Mutating a nanobody against a bacterial DUF2203 protein

The target is a bacterial DUF2203 domain-containing protein, or possibly one domain of it: MRRRRRKPFQRYFTVAEANALIPELQKQILRLQAMLERLREEYGEKAQQVFQLEQRNGHPPEWEPSSVAEAIHKAVDELHTMGVILRDVEYGIVDFPHLRDGREVFLCWKLGEERVRYWHELNTGFNARKPLTEE

The starting nanobody and first parent, numbered sequentially along its chain: EVQLVESGGGTVQPGGSLRLSCEVSGTDDDIDGMGWDRQAPGKQRELVATIYDWGLIYYADSVKGRFAISRDKDKNTVYLEMNNLKPEDTAVYYCDVTLITGNPAEKERSWGQGTQVTVSS

Structure prediction before any mutation:
């Protein structure tokens, strides 16, 4: 098996650039979370399993997406357009591509944290975060 | 190269059940989502179900309440539990994966070779 190498990211964030996005990220993630809560309140947890995101590719309804789920998907795409990666919408976890001593890593931020203070390896996640101040 | 290995297809009677699985390997890219498409003879390929890494699950209207998608993140494996199968579910089912490559907004999809599901008496 020949392993496919990952292409370099098109954008790498410094800590300062990532911090500059925090106000917008907080706004967008809180909006996403409110939409998820609305979906849960309207349909309940059991009903939510039945009314998950409507199919778009085959036979869209009248276009106004009648569903909050469609709006959620679009908002996640907007976040990805900023060059960041949404990892968990419920807890508000976001990764930023970053270069640390010439090596690709992710800066990692969680909704509620004032600044970006952690990083982790590409093949790891939030639970493996390390403080930026350690080598 | 990205490899998707599907299994679990077969022939069942109406009302029967099948469980499809698909393992994704051969890539260092982050997975944004995994799912299943299907294509019946003479028809267009359609999305059946998708599970996104960030927390949303999607089902086509035609399978809601009958199919359940799940994922084992440790094995990069997606499953499709298909219950109460109907003749109209007869199709080739393709595993799909959406990868985050260099631009998170420009995702890349790959599909497996497909596994046949036939629902007939």
């Amino acid at each position: 098996m020949r392993r496919r190498r990952r292409k370099p990211f098109q954008r790498y964030f410094t800590v300062a650039e990532a911090n500059a996005l925090i106000p917008e990220l907080q706004k967008q993630i809180l909006r996403l979370q409110a939409m998820l809560e609305r979906l849960r309140e309207e349909y309940g947890e059991k009903a939510q399993q039945v009314f998950q995101l409507e199919q778009r590719n085959g036979h869209p309804p009248e276009w106004e997406p009648s569903s909050v789920a469609e709006a959620i998907h679009k908002a996640v795409d907007e976040l990805h357009t900023m060059g960041v990666i949404l990892r968990d919408v419920e807890y508000g976890i976001v990764d930023f591509p970053h270069l640390r001593d010439g090596r690709e890593v992710f800066l990692c931020w969680k909704l509620g944290e004032e600044r970006v203070r952690y990083w982790h390896e590409l093949n790891t996640g939030f639970n493996a975060r390390k403080p930026l101040t350690e080598e | 190269e990205v490899q998707l290995v599907e299994s679990g297809g077969g022939t069942v009677q109406p009302g029967g059940s099948l469980r499809l699985s698909c393992e994704v390997s051969g890539t260092d890219d982050d997975i944004d989502g995994m799912g299943w498409d299907r294509q019946a003879p003479g028809k267009q390929r359609e999305l059946v179900a998708t599970i996104y890494d960030w927390g949303l699950i999607y089902y086509a209207d035609s399978v809601k309440g009958r199919f359940a998608i799940s994922r084992d993140k440790d094995k990069n494996t997606v499953y499709l539990e298909m219950n109460n199968l109907k003749p109209e579910d007869t199709a080739v089912y393709y595993c799909d994966v959406t990868l985050i490559t260099g631009n998170p907004a420009e995702k890349e999809r790959s599909w497996g070779q497909g596994t046949q599901v036939t629902v007939s008496s």

Nothing here has been tested at the bench, and all structures and changes in binding are computed predictions.

What does E108W, in the nanobody's CDR3, do to binding?

Prediction: Binding is essentially unchanged. E108 forms a salt bridge with target R4, whereas tryptophan finds no lasting contact, and binder V2 also slips off R4. That bridge appears dispensable, and the parent stays.

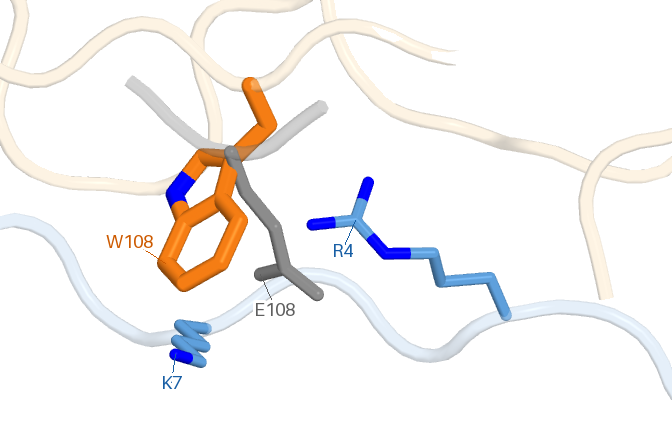
E108W beside target R4 and K7, with the old side chain gray, the new one orange and target residues blue. Here and below, any dashes link polar atoms that lie close in one sampled model; the discussion ignores those that don't recur across predictions.

How does Y52D, in CDR2, compare?

Prediction: The variant is expected to be a much weaker binder. Y52 rests against target H73 and hydrogen-bonds to it, but with aspartate no reliable pose emerges. A short, charged side chain probably cannot replace the ring's reach and surface. The parent is kept.

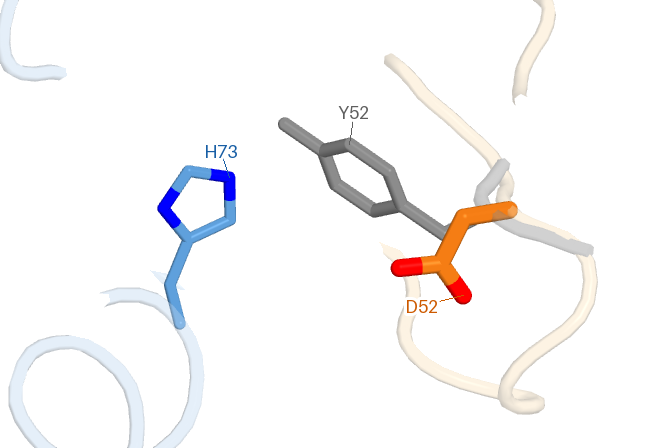
Y52D placed on the parent's pose, with target H73.

What if Y52I is paired with P104A in CDR3?

Prediction: The pair is predicted to diminish binding sharply, and is dropped. In the parent, P104 nestles against target H80, G83, V84 and I85. Alanine offers less surface and a looser backbone, while isoleucine cannot make the hydrogen bond of Y52 to target H73. The binding mode becomes uncertain, and either mutation could be responsible.

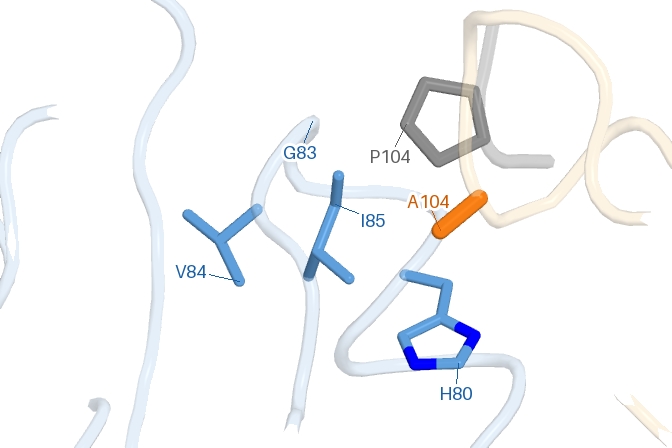
P104A with target H80, G83, V84 and I85.

And L56I in CDR2 together with P104L?

Prediction: A weaker binder is expected, so the parent stands. I56 reaches target L36 and F51, where L56 had no stable contact, and L104 keeps proline's neighbors while adding target F9. But the nanobody shifts: its Y52 trades packing on target H73 for F51 and Q55, its N103 loses a hydrogen bond to target Q10, and its A105 leaves target T81. New contacts may not repay what they displace.

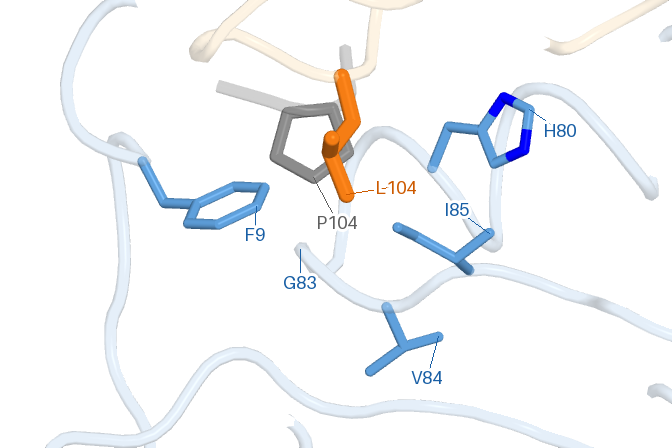
P104L with target F9, H80, G83, V84 and I85.

What follows from reversing a CDR3 charge with K107E?

Prediction: This mutation is predicted to diminish binding severely. K107 makes a salt bridge with target D77 and a hydrogen bond with target H80. Glutamate would set one negative charge against another, which may be why no credible pose is found. Lysine stays.

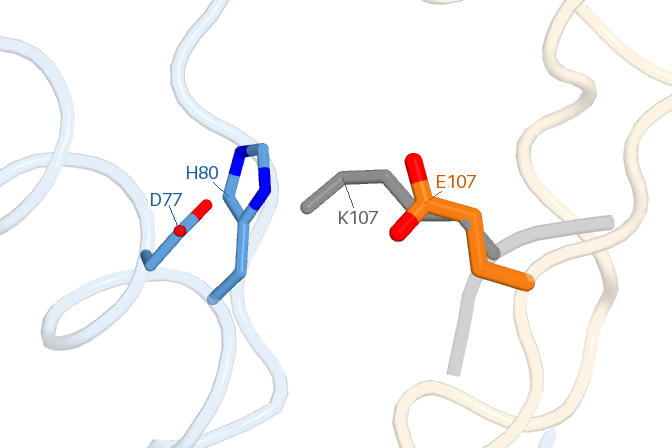
K107E placed on the parent's pose, with target D77 and H80.

How does a variant with Y59A in CDR2 and P104S fare?

Prediction: It is expected to be a far weaker binder, and is set aside. Y59 has no regular partner on the target, while P104 fills the patch from target H80 to I85. With no trustworthy pose, the small, polar serine is a natural suspect, though removing the tyrosine could also disturb the nanobody itself.

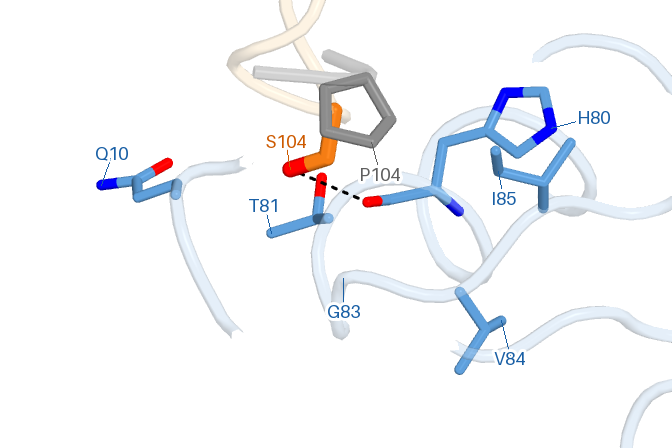
P104S with target Q10, H80, T81, G83, V84 and I85.

Suppose CDR3 takes two tyrosines, P104Y and E108Y?

Prediction: Together they are predicted to diminish binding greatly, leaving the parent in place. They remove the proline beside target H80 and the salt bridge to target R4, and no dependable pose results. Since E108W was tolerated, position 104 is the likelier cause, although the two are not tested separately.

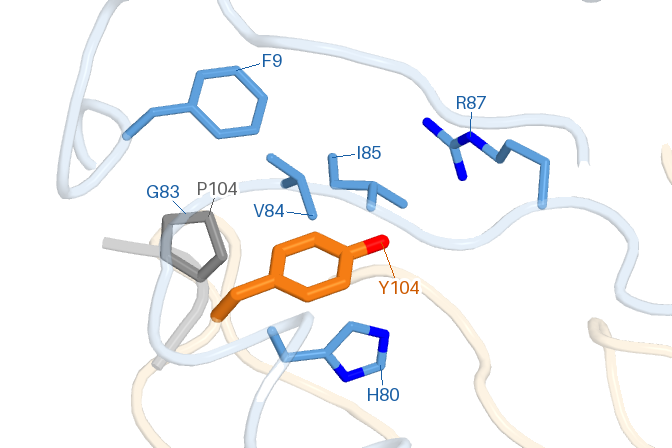
P104Y with target F9, H80, G83, V84, I85 and R87.

What about D53G and W54V, side by side in CDR2?

Prediction: This variant is expected to be a much weaker binder, and is discarded. D53 only grazes target R87, but W54 lies against target I72, V76 and L86 and shares a backbone hydrogen bond with V89. The variant settles into no clear pose. Valine probably covers too little of that hydrophobic surface, and glycine may loosen the loop.

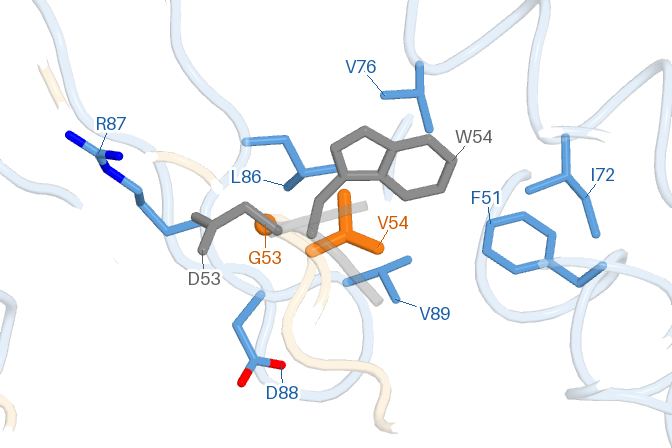
W54V and D53G with target F51, I72, V76, L86, R87, D88 and V89.

What happens with P104H alone?

Prediction: Histidine is predicted to diminish binding drastically. The parent's fit against target H80, G83, V84 and I85 gives way to an unresolved pose, and this time one mutation is responsible. Proline's compact ring restrains the backbone, so it may shape CDR3 as well as touch the target. It is retained.

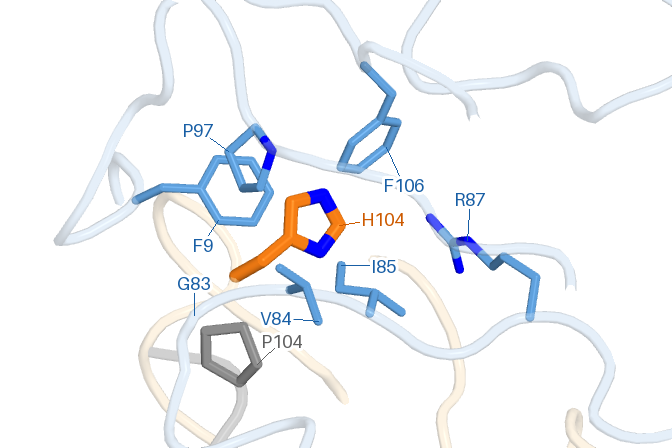
P104H placed on the parent's pose, with target F9, G83, V84, I85, R87, P97 and F106.

Where do D53T and L56F take the design?

Prediction: The pair is predicted to boost binding. T53, like the aspartate before it, just brushes target R87. Where L56 had no lasting contact, F56 meets target L36, L39, A69 and I72, nonpolar helix residues well suited to an aromatic ring. The pose adjusts, and binder D30 gains a salt bridge with target R6. The ring is a plausible source of the gain, but threonine may contribute. This variant becomes the parent.

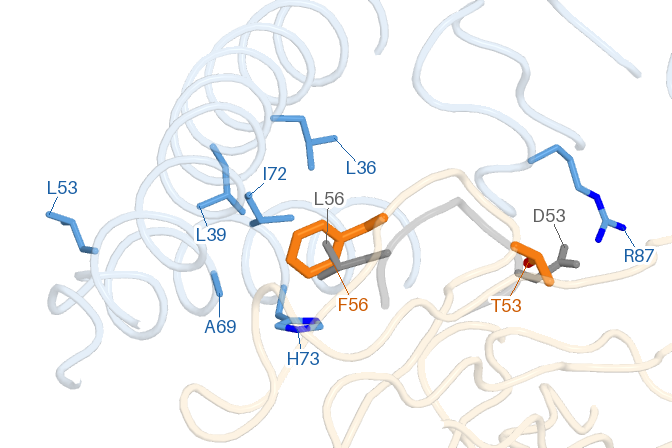
L56F and D53T with target L36, L39, L53, A69, I72, H73 and R87.

On that background, what do I57L in CDR2 and P104Q do?

Prediction: The result is expected to be a weaker binder, so neither is kept. Position 57 stays out of steady contact with either side chain. Q104 still meets target H80, G83 and I85 and hydrogen-bonds to the G83 backbone, but the pose moves, and proline's contact with target V84 and backbone hydrogen bond to H80 disappear. Those losses may outweigh the new bond, though I57L cannot be excluded.

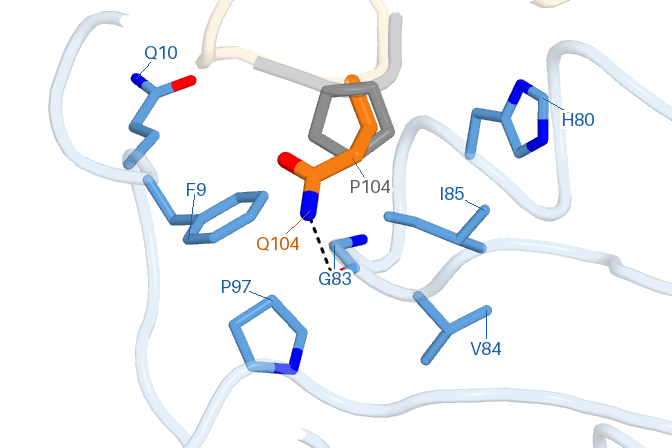
P104Q with target F9, Q10, H80, G83, V84, I85 and P97.

How do D32Y in CDR1 and Y59F compare with the parent?

Prediction: They are expected to give a stronger binder. D32 hardly reaches target H80, whereas Y32 lies against both V76 and H80, offering a broad ring to the helix face. Position 59 still has no stable contact. As the pose shifts, binder F56 leaves target I72 and binder K64 leaves target Y43. The new tyrosine seems the likelier contributor, without being isolated, and both mutations pass into the new parent.

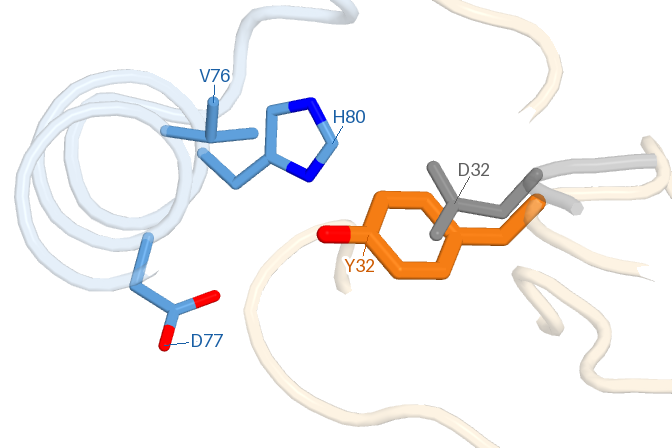
D32Y with target V76, D77 and H80.

What is the effect of T101P in CDR3?

Prediction: Little change in binding is expected. T101 skims target R4 and K7, while P101 rests on K7 and forms a backbone hydrogen bond with it. However, the nanobody moves, its D30 loses the bridge to target R6, and its W54 and F56 lose target I72 and A69, respectively. Gains and losses seem to cancel, and threonine stays.

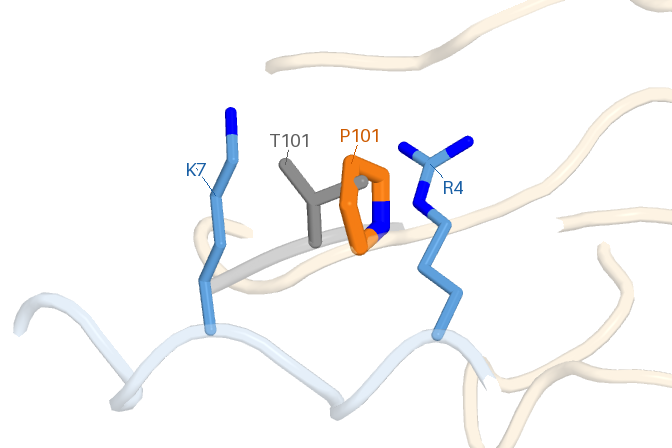
T101P with target R4 and K7.

And if position 59 changes again, with F59L?

Prediction: The variant is expected to bind about as well as the parent, which is kept. Phenylalanine has no consistent partner, while leucine touches target Q49 in a shifted pose. That contact apparently adds little.

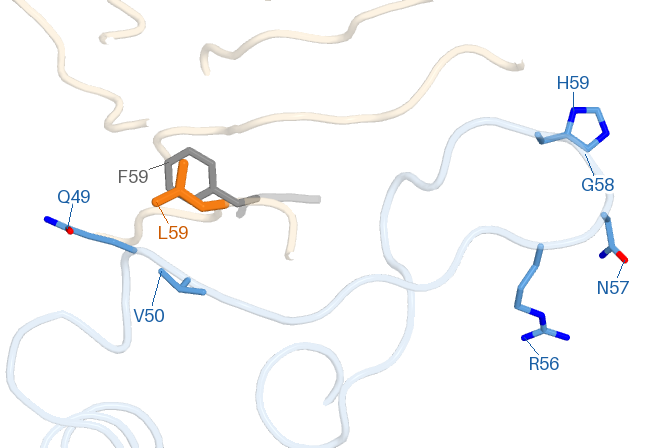
F59L with target Q49, V50, R56, N57, G58 and H59.

What comes of lengthening a CDR1 side chain with D28E?

Prediction: Binding is predicted to hold roughly steady. D28 has a salt bridge with target R3 and backbone hydrogen bonds with R4 and R6, yet E28 only glances off R3 and R6. In the altered pose, binder E1 and Q3 also lose target R2 and M1. The contacts do not explain why so much loss matters so little, though this end of the target may be flexible. D28 remains.

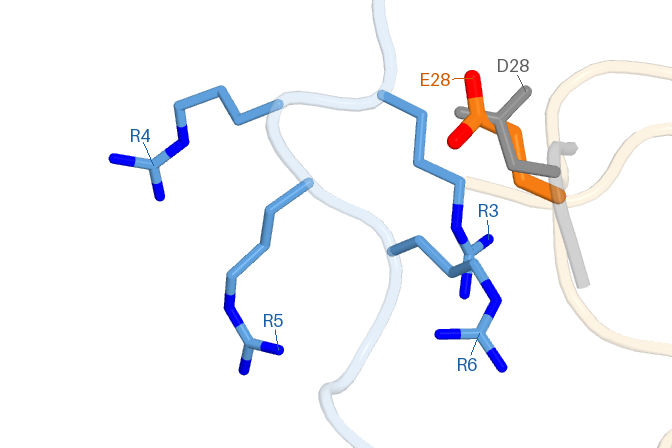
D28E with target R3, R4, R5 and R6.

What does Y58E, in CDR2, do?

Prediction: This mutation is predicted to boost binding. Y58 has no persistent target contact, but E58 lies against target H73 and hydrogen-bonds to it, and binder F56 regains target I72. A carboxylate can accept a hydrogen bond from histidine, which plausibly helps seat CDR2. The gain belongs to this mutation alone, and the variant becomes the parent.

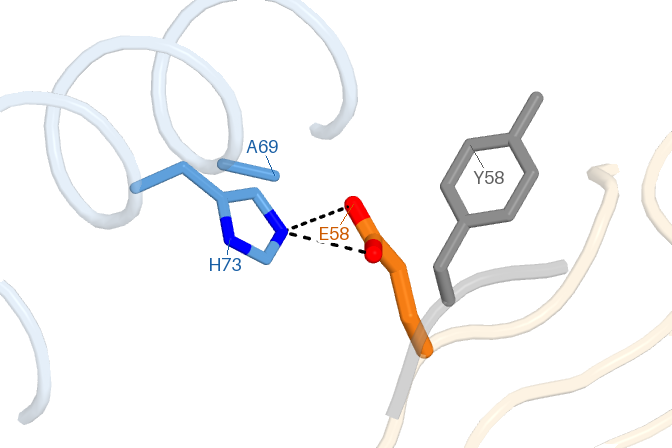
Y58E with target A69 and H73.

How does removing a CDR3 charge with E108Q play out?

Prediction: No appreciable change in binding is expected. E108 now bridges to target R4 and K7, and glutamine holds neither. The pose shifts, binder E1, G26 and D28 lose backbone hydrogen bonds to target R2 and R4, and binder D61 meets target W63. As with E108W, the charge seems optional. The parent is unchanged.

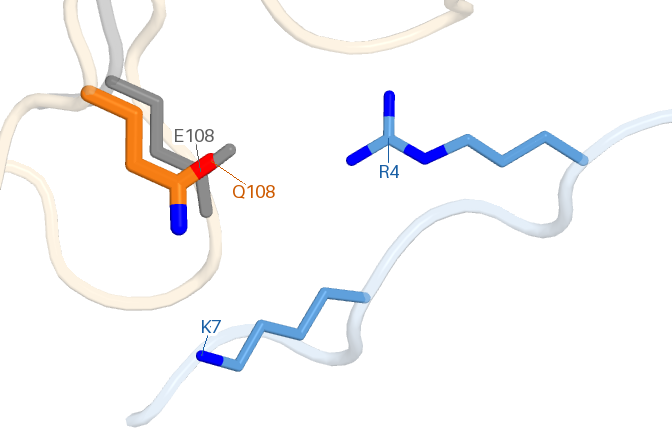
E108Q with target R4 and K7.

What about P104N?

Prediction: Asparagine is expected to make a far weaker binder. It keeps proline's contacts with target H80, G83 and I85, exchanging the backbone hydrogen bond to H80 for a bond to the G83 backbone. But the pose changes, binder I100 leaves target I85, and binder K107 loses its hydrogen bond to H80. This again suggests that proline organizes the surrounding loop, and the parent is kept.

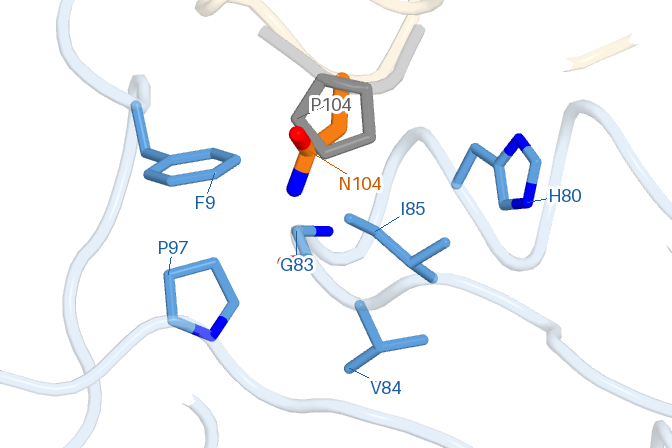
P104N with target F9, H80, G83, V84, I85 and P97.

The best design overall carries D32Y, D53T, L56F, Y58E and Y59F. Its modelled interface is confident, and it is expected to be a much stronger binder than the starting nanobody.

Its sequence: EVQLVESGGGTVQPGGSLRLSCEVSGTDDDIYGMGWDRQAPGKQRELVATIYTWGFIEFADSVKGRFAISRDKDKNTVYLEMNNLKPEDTAVYYCDVTLITGNPAEKERSWGQGTQVTVSS

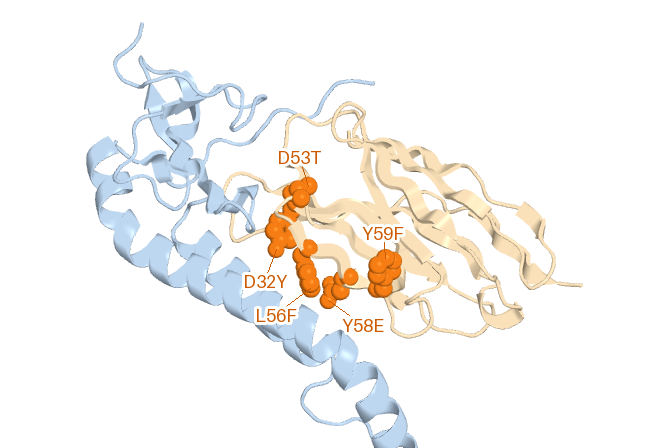
The final complex, with the target pale blue, the binder pale orange and side chains that differ from the start as orange spheres.

What, then, does this target want from a binder? The predictions favor aromatic side chains over its helices: binder W54 on target I72, V76, L86 and V89, F56 on L36, L39, I72 and H73, and Y32 on V76 and H80, although each was changed only alongside another mutation. Target H73 is well served by binder Y52 and the hydrogen-bonding E58. In CDR3, they favor proline at 104, against target H80, G83 and I85, and a positive side chain at 107, opposite target D77.

Acidic binder residues 28 to 30 and 108 complement the target's arginine-rich N-terminal stretch, but the salt bridges at 28 and 108 can be lost at little predicted cost. The changes to avoid are aspartate at 52, a negative charge at 107, the combined shrinking of 53 and 54, and replacement of P104, since every variant lacking that proline is predicted to bind more weakly, even when it makes new contacts.